# A nanobody against a DUF1828 protein

The target is a DUF1828 domain-containing protein from a Planctomycetaceae bacterium: MAVASNPDQIREQWRARLTDLIGQIQNWANNLGWATRQIDVSVDDSELGRYSLPALLIQEGGIRILVEPVTHSAPGADGVVDLYLMPGYDDIASLYSIEGDWKLHYMFPGTSAVATIRDAESKSLTCDSLREVLDEMKKNAV

The starting nanobody is: QVQLQESGGGLVQAGGSLRLSCAASGSSEFIRSMGWYRQAPGKQREFVAISRIRRKHTAGSVKGRFTISRDNAKNTVYLQMNSLEPEDTAVYYCNVLAGVSKYWGQGTQVTVSA

Here is the predicted structure of the unmutated complex.
Amino acid sequence: MAVASNPDQIREQWRARLTDLIGQIQNWANNLGWATRQIDVSVDDSELGRYSLPALLIQEGGIRILVEPVTHSAPGADGVVDLYLMPGYDDIASLYSIEGDWKLHYMFPGTSAVATIRDAESKSLTCDSLREVLDEMKKNAV
Amino acid sequence: QVQLQESGGGLVQAGGSLRLSCAASGSSEFIRSMGWYRQAPGKQREFVAISRIRRKHTAGSVKGRFTISRDNAKNTVYLQMNSLEPEDTAVYYCNVLAGVSKYWGQGTQVTVSA
């Protein structure tokens, strides 16, 4: 589809998809008892130029988790968003957009590393799958 | 699968500088972040700096002295460490996120003498 090749259109479509995703995660996290705050992050993309995207801070007590857009295009996916535990940044859940669905990947205890995303276990993003990730990250923060 | 080669550590006097490198190879997935952690004797491993695709973060204790940079064409991350202090003495570990999998390097020793 040649219409979607325009950098302005790609940027706006990506921002719109992120706005929907961030709003949904925010609503679920709030209902799960987490405080949240939407923030803007500035990105500088070689194809799309410099622009602003939504991100989300999820917080309870001293626990801080950042939901951050990663890219609008990756091999096998048309969007990547990470959730990561601060300040270490090494406890990460990843959301890959595949065929209009966000698939959630997280290395729960007992899960082995895999070479490819295709081989990795994933769950559809739901309130319950988000809760499982937030609960595990909360345990890892202690 | 993913192999990490760390280099650039060594012995240096306080006030000196070192540059660490970590090159990643063998990944069938896009490398989404590369970063540095350190562990001093008797202490827990701590975050130093990370370079994600479009953002960087640096620990407050080394901000202004350490700078992370990344060469995406070579899948290599660098840590420029300036104004080194004896408390920076540690084993420095490279960490890489490729796809959804995290990989750790074997570590490189940095020793800062008074």

The target's site spans strands carrying E68, D82 and Y96, loops around D45, P75 and Y89, and a stretch around I117. Numbering runs sequentially along each chain, without an antibody scheme. All structures and changes in binding here are predictions, not measurements.

## Across the three binding loops

What follows from R to Y at position 32 in CDR1, with Y to S at position 103 in CDR3? Predicted binding is greatly reduced, and the candidate has no reliable pose. R32 forms a salt bridge with the target's D82 and hydrogen bonds to S94 and Y96, whereas binder Y103 only grazes the target. The lost charge is the likelier cause, though the edits are not separated.

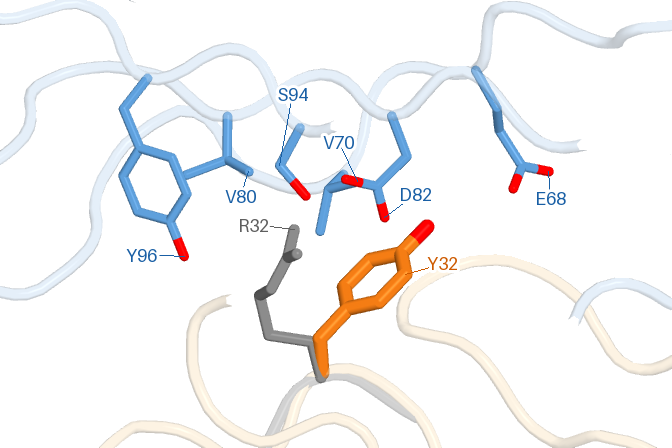
R to Y at position 32, overlaid on the earlier pose near D82, S94 and Y96, with the old side chain gray, the new orange and target residues blue. In every panel, a dashed line is a polar contact in that particular model; the text goes by what most predictions agree on, which may be fewer bonds.

How does R to W at position 54 in CDR2 fare with V to Q at position 100 in CDR3? Predicted binding is sharply reduced, leaving the placement uncertain. R54 lies against the target's V43 and pairs with D45, while V100 rests on its H105. A bulky ring at the first spot or a polar amide at the second may fit poorly.

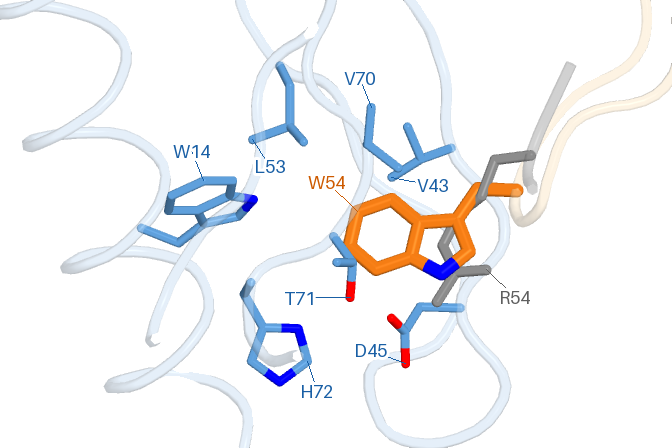
R to W at position 54, with target V43, D45, V70 and T71.

What about R to G at position 55 in CDR2, with S to R at position 101 in CDR3? Predicted binding is essentially unchanged. Glycine gives up packing on the target's V41 and a salt bridge to E68, and R101 only brushes V114, whose backbone the serine hydrogen-bonds. New contacts with target V70 and Y89 may offset these and other losses. The starting design stays.

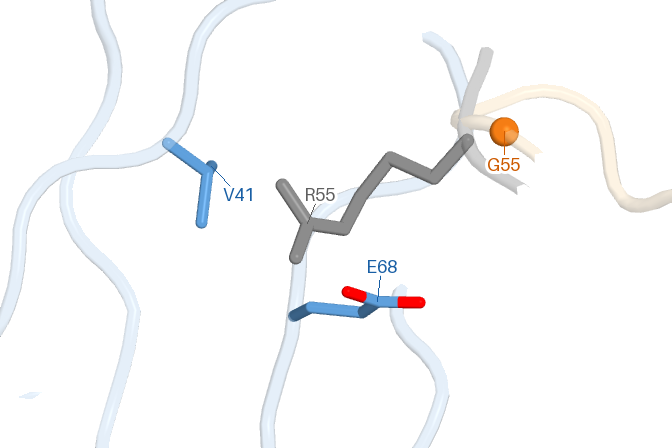
R to G at position 55, with target V41 and E68.

Next comes I to N at position 50 in CDR2, with V to Y at position 100: what is the effect? Predicted binding is reduced, with no trustworthy pose. I50 scarcely reaches the target's Y89, so suspicion falls on tyrosine being too large beside target H105, although either edit could be responsible.

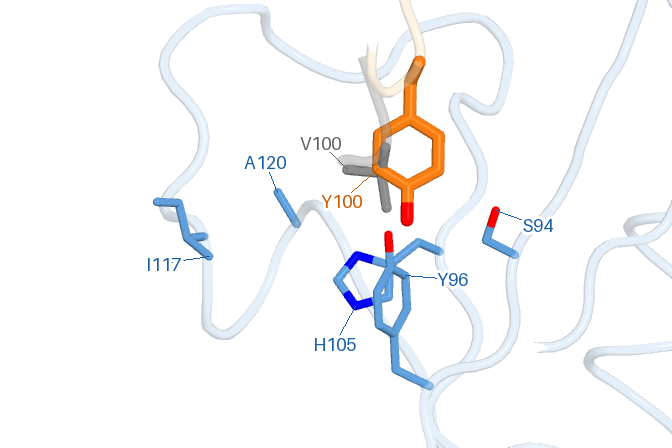
V to Y at position 100, with target Y96, H105 and I117.

## The target's acidic residues and Y89 loop

What happens with R to K at both positions 32 and 52, in CDR1 and CDR2? Predicted binding is improved, and this becomes the best design so far. K32 keeps the links to target D82 and S94 but releases V80 and Y96, and binder F30 now packs on Y96. K52, like the arginine, pairs with the target's E68 and lies on Y84. Lysine's smaller tip may supply the charge with less crowding.

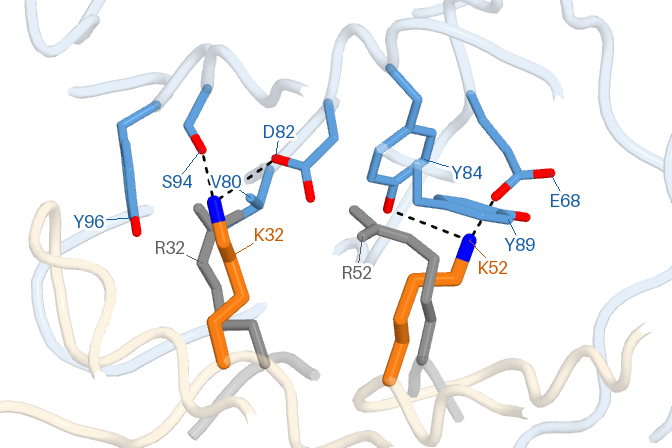
R to K at positions 32 and 52, with target E68, D82, Y84, S94 and Y96.

How does that design respond to H to A at position 57 in CDR2 and K to R at position 102 in CDR3? Predicted binding is greatly reduced, and no dependable pose emerges. H57 packs on the target's Y89, and K102 skims Y89 through I92. These modest contacts do not explain so large a loss.

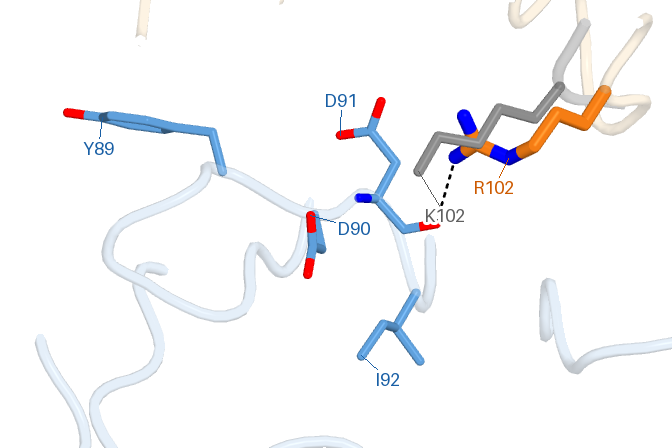
K to R at position 102, with target Y89, D90, D91 and I92.

Suppose the edits are F to I at position 30 in CDR1 and V to A at position 100: what then? Predicted binding is again much reduced, with the pose in doubt. The F30 ring covers target A74, P75 and Y96, and V100 meets H105. Both replacements offer less nonpolar surface. Smaller, larger and polar substitutes for V100 have all fared badly, though always alongside another edit.

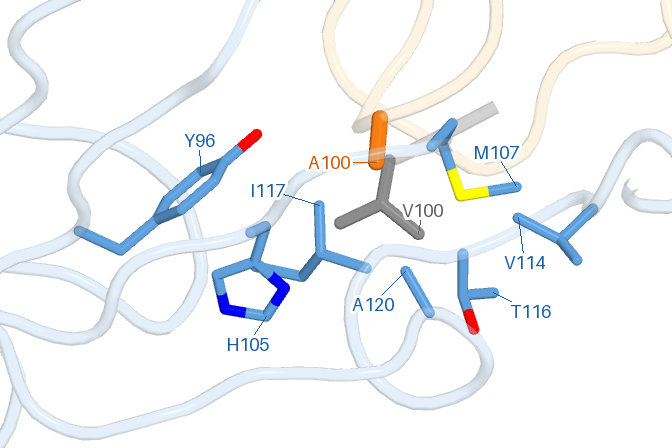
V to A at position 100, with target Y96, H105 and I117.

What comes of R to L at position 54 and H to K at position 57? Predicted binding is improved, and both edits are carried forward. Position 54 loses its salt bridge to target D45 and hydrogen bond to T71, but leucine packs on V43, D45, P69 and V70, and its backbone hydrogen-bonds to that of D44. This largely nonpolar patch seems to suit it. K57 stays on the target's Y89 and adds a salt bridge to E68.

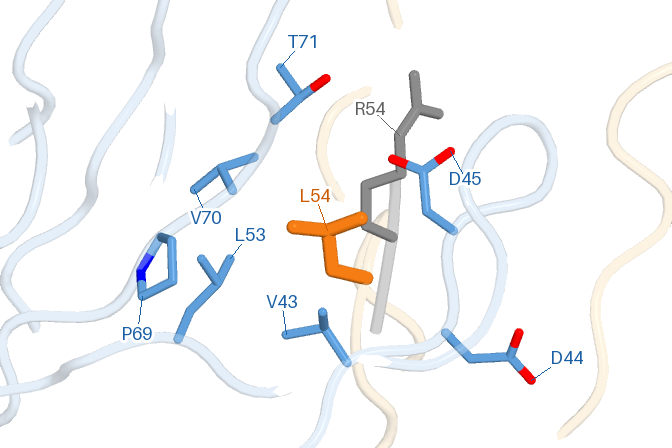
R to L at position 54, with target V43, D44, D45, P69 and V70.

From there, what do K to A at position 57 and K to R at position 102 do? Predicted binding is greatly improved, making this the best design so far. A57 drops the E68 bridge but still touches target Y89, which binder I50 and K52 now also engage. Position 102 trades a salt bridge with target D90 for packing on I92 and hydrogen bonds to the backbones of both Y89 and D90, a job suited to arginine's several donors.

The earlier candidate with A57 and R102 differs from this one only in having R54. In this setting, then, the predictions strongly favor L54, perhaps because it seats CDR2 differently.

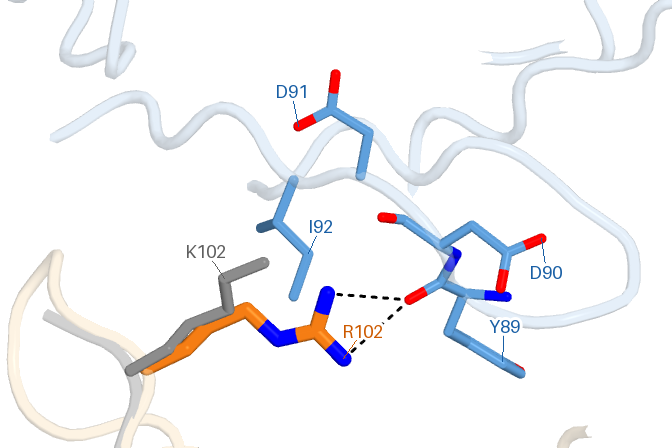
K to R at position 102, with target Y89, D90, D91 and I92.

## CDR1 and CDR2 along the strands

What is the result of F to H at position 30 with K to S at position 32? Predicted binding is greatly reduced. H30 keeps target A74 and P75 but loses Y96. Serine, short and neutral, hardly reaches the target's D82, and both the salt bridge and the hydrogen bond to S94 disappear.

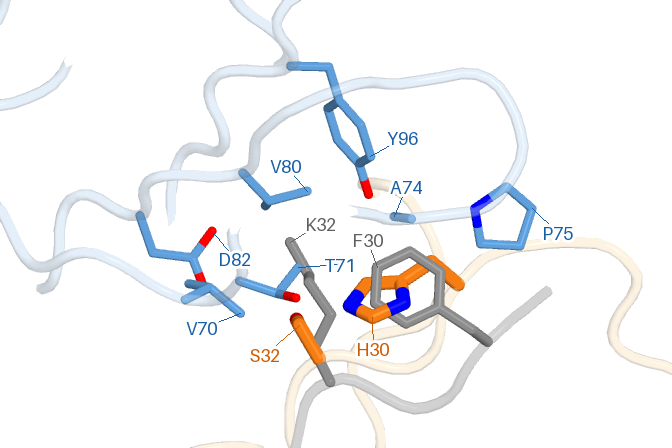
F to H at position 30 and K to S at position 32, with target A74, P75, D82 and Y96.

How do K to Y at position 52 and L to I at position 54 compare? They leave predicted binding much reduced. Y52 packs on target Y84, Y89 and I92 but cannot form a salt bridge with E68. I54 shifts toward the target's V41 and E68, losing the D44 backbone bond, while binder F30 leaves its patch. Lost charge, isoleucine's branching near the backbone, or both may displace the loops.

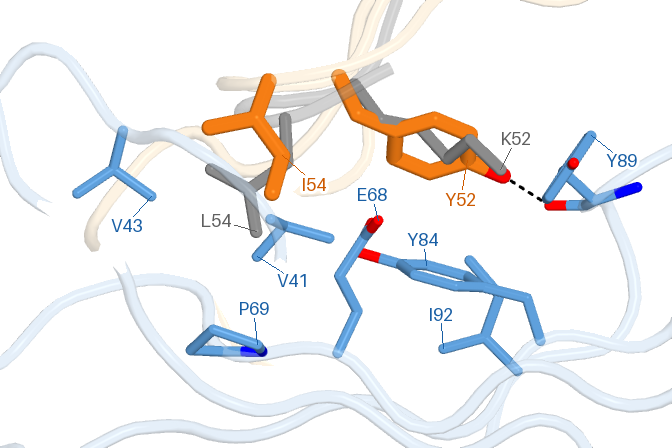
K to Y at position 52 and L to I at position 54, with the old binder overlaid on the new pose near target V43, E68, Y84 and Y89.

And E to D at position 29 in CDR1, with K to E at position 32? Predicted binding is reduced. The shorter D29 gains a salt bridge to target R118 but gives up packing on T116 and I117 and a hydrogen bond to the I117 backbone. E32 puts a negative charge beside the target's D82, probably turning attraction into repulsion.

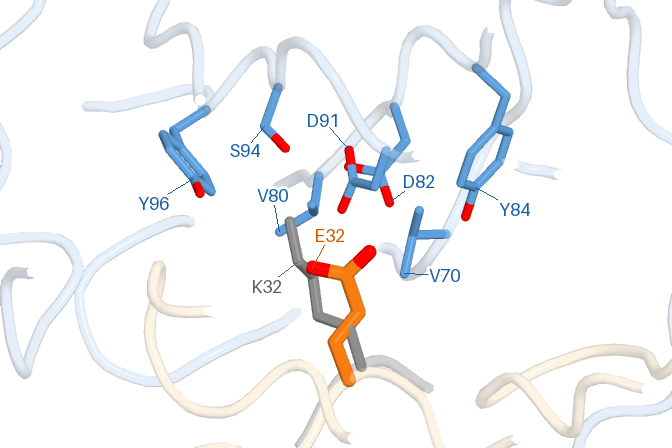
K to E at position 32, with target V70, D82 and S94.

## CDR3 and the neighboring loops

What does I to E at position 50 bring, together with G to L at position 99 in CDR3? Predicted binding is steeply reduced. The charged E50 barely meets target Y89, on which isoleucine packs. L99 keeps glycine's backbone hydrogen bond to target Y96 and adds packing on A74, Y96 and I117, but binder E29 loses T116 and I117. The added bulk may push it aside.

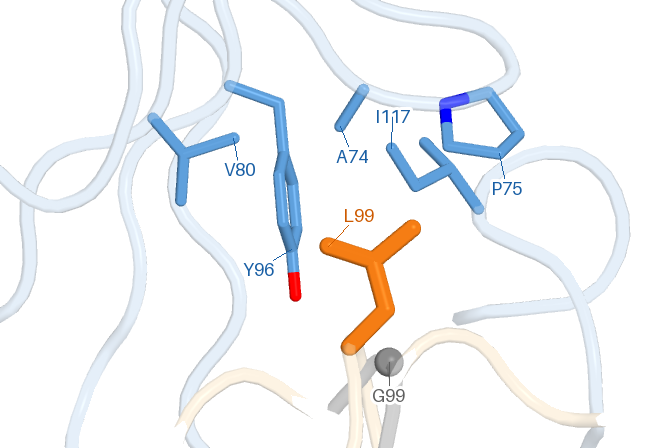
G to L at position 99, with target A74, Y96 and I117.

What if the edits are K to R at positions 32 and 52? Predicted binding is greatly reduced, although the salt bridges to target D82 and E68 survive. R52 lacks lysine's hydrogen bond to target Y89, and R32 takes the target's Y96 while binder F30 loses it. This mirrors the earlier exchange and suggests that shape matters alongside charge.

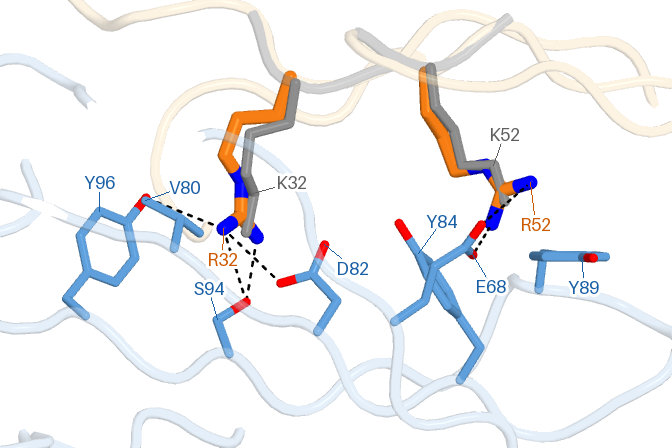
K to R at positions 32 and 52, with target E68, D82, Y89 and Y96.

How does the design take S to N at position 101 with R to D at position 102? Predicted binding is reduced. N101 moves the hydrogen bond from the backbone of target V114 to that of A115, and binder E29 loses T116 and I117. D102 forfeits arginine's backbone bonds and I92 packing, and sits near the target's D91, which probably repels it.

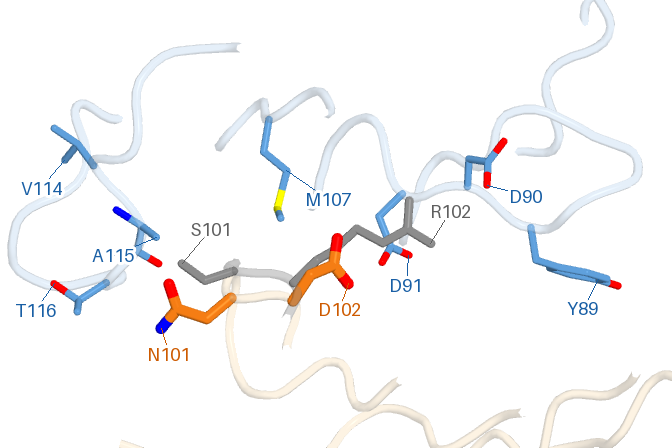
S to N at position 101 and R to D at position 102, with target D90, D91, V114 and A115.

## What the target asks of a binder

The best design overall carries K32, K52, L54, A57 and R102. Its modelled interface is confident, and its predicted binding is greatly improved over the start.

Its sequence is: QVQLQESGGGLVQAGGSLRLSCAASGSSEFIKSMGWYRQAPGKQREFVAISKILRKATAGSVKGRFTISRDNAKNTVYLQMNSLEPEDTAVYYCNVLAGVSRYWGQGTQVTVSA

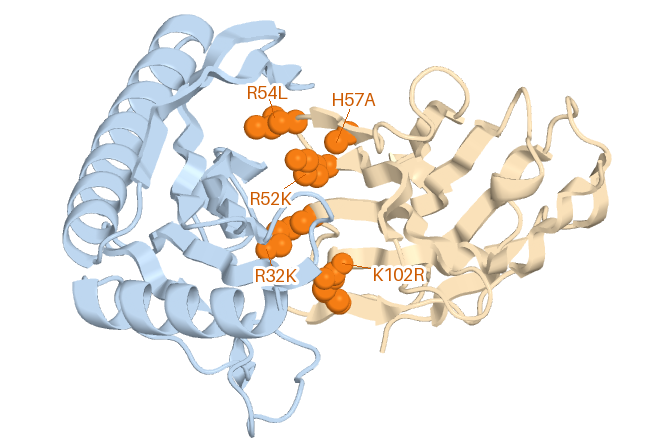
The final complex, with the target pale blue, the binder pale orange and side chains that differ from the start as orange spheres.

The predictions favor lysines at binder positions 32 and 52, facing the target's D82 and E68, and leucine at 54 against its V43 and V70. With that leucine present, they favor A57 and R102 together at the target's Y89 loop. They also support keeping binder E29 by target I117, F30 over P75 and Y96, I50 on Y89, a bare G99, and a compact, nonpolar V100 on H105. Binder positions 55 and 101 appear more tolerant.

The predictions argue against acidic side chains facing the target's D82 or D91, neutral residues at binder positions 32 and 52, and arginine at both. Tryptophan or isoleucine at 54 and added bulk at 99 or 100 also look unfavorable. Because the edits come in pairs, most of these single-position preferences remain inferences.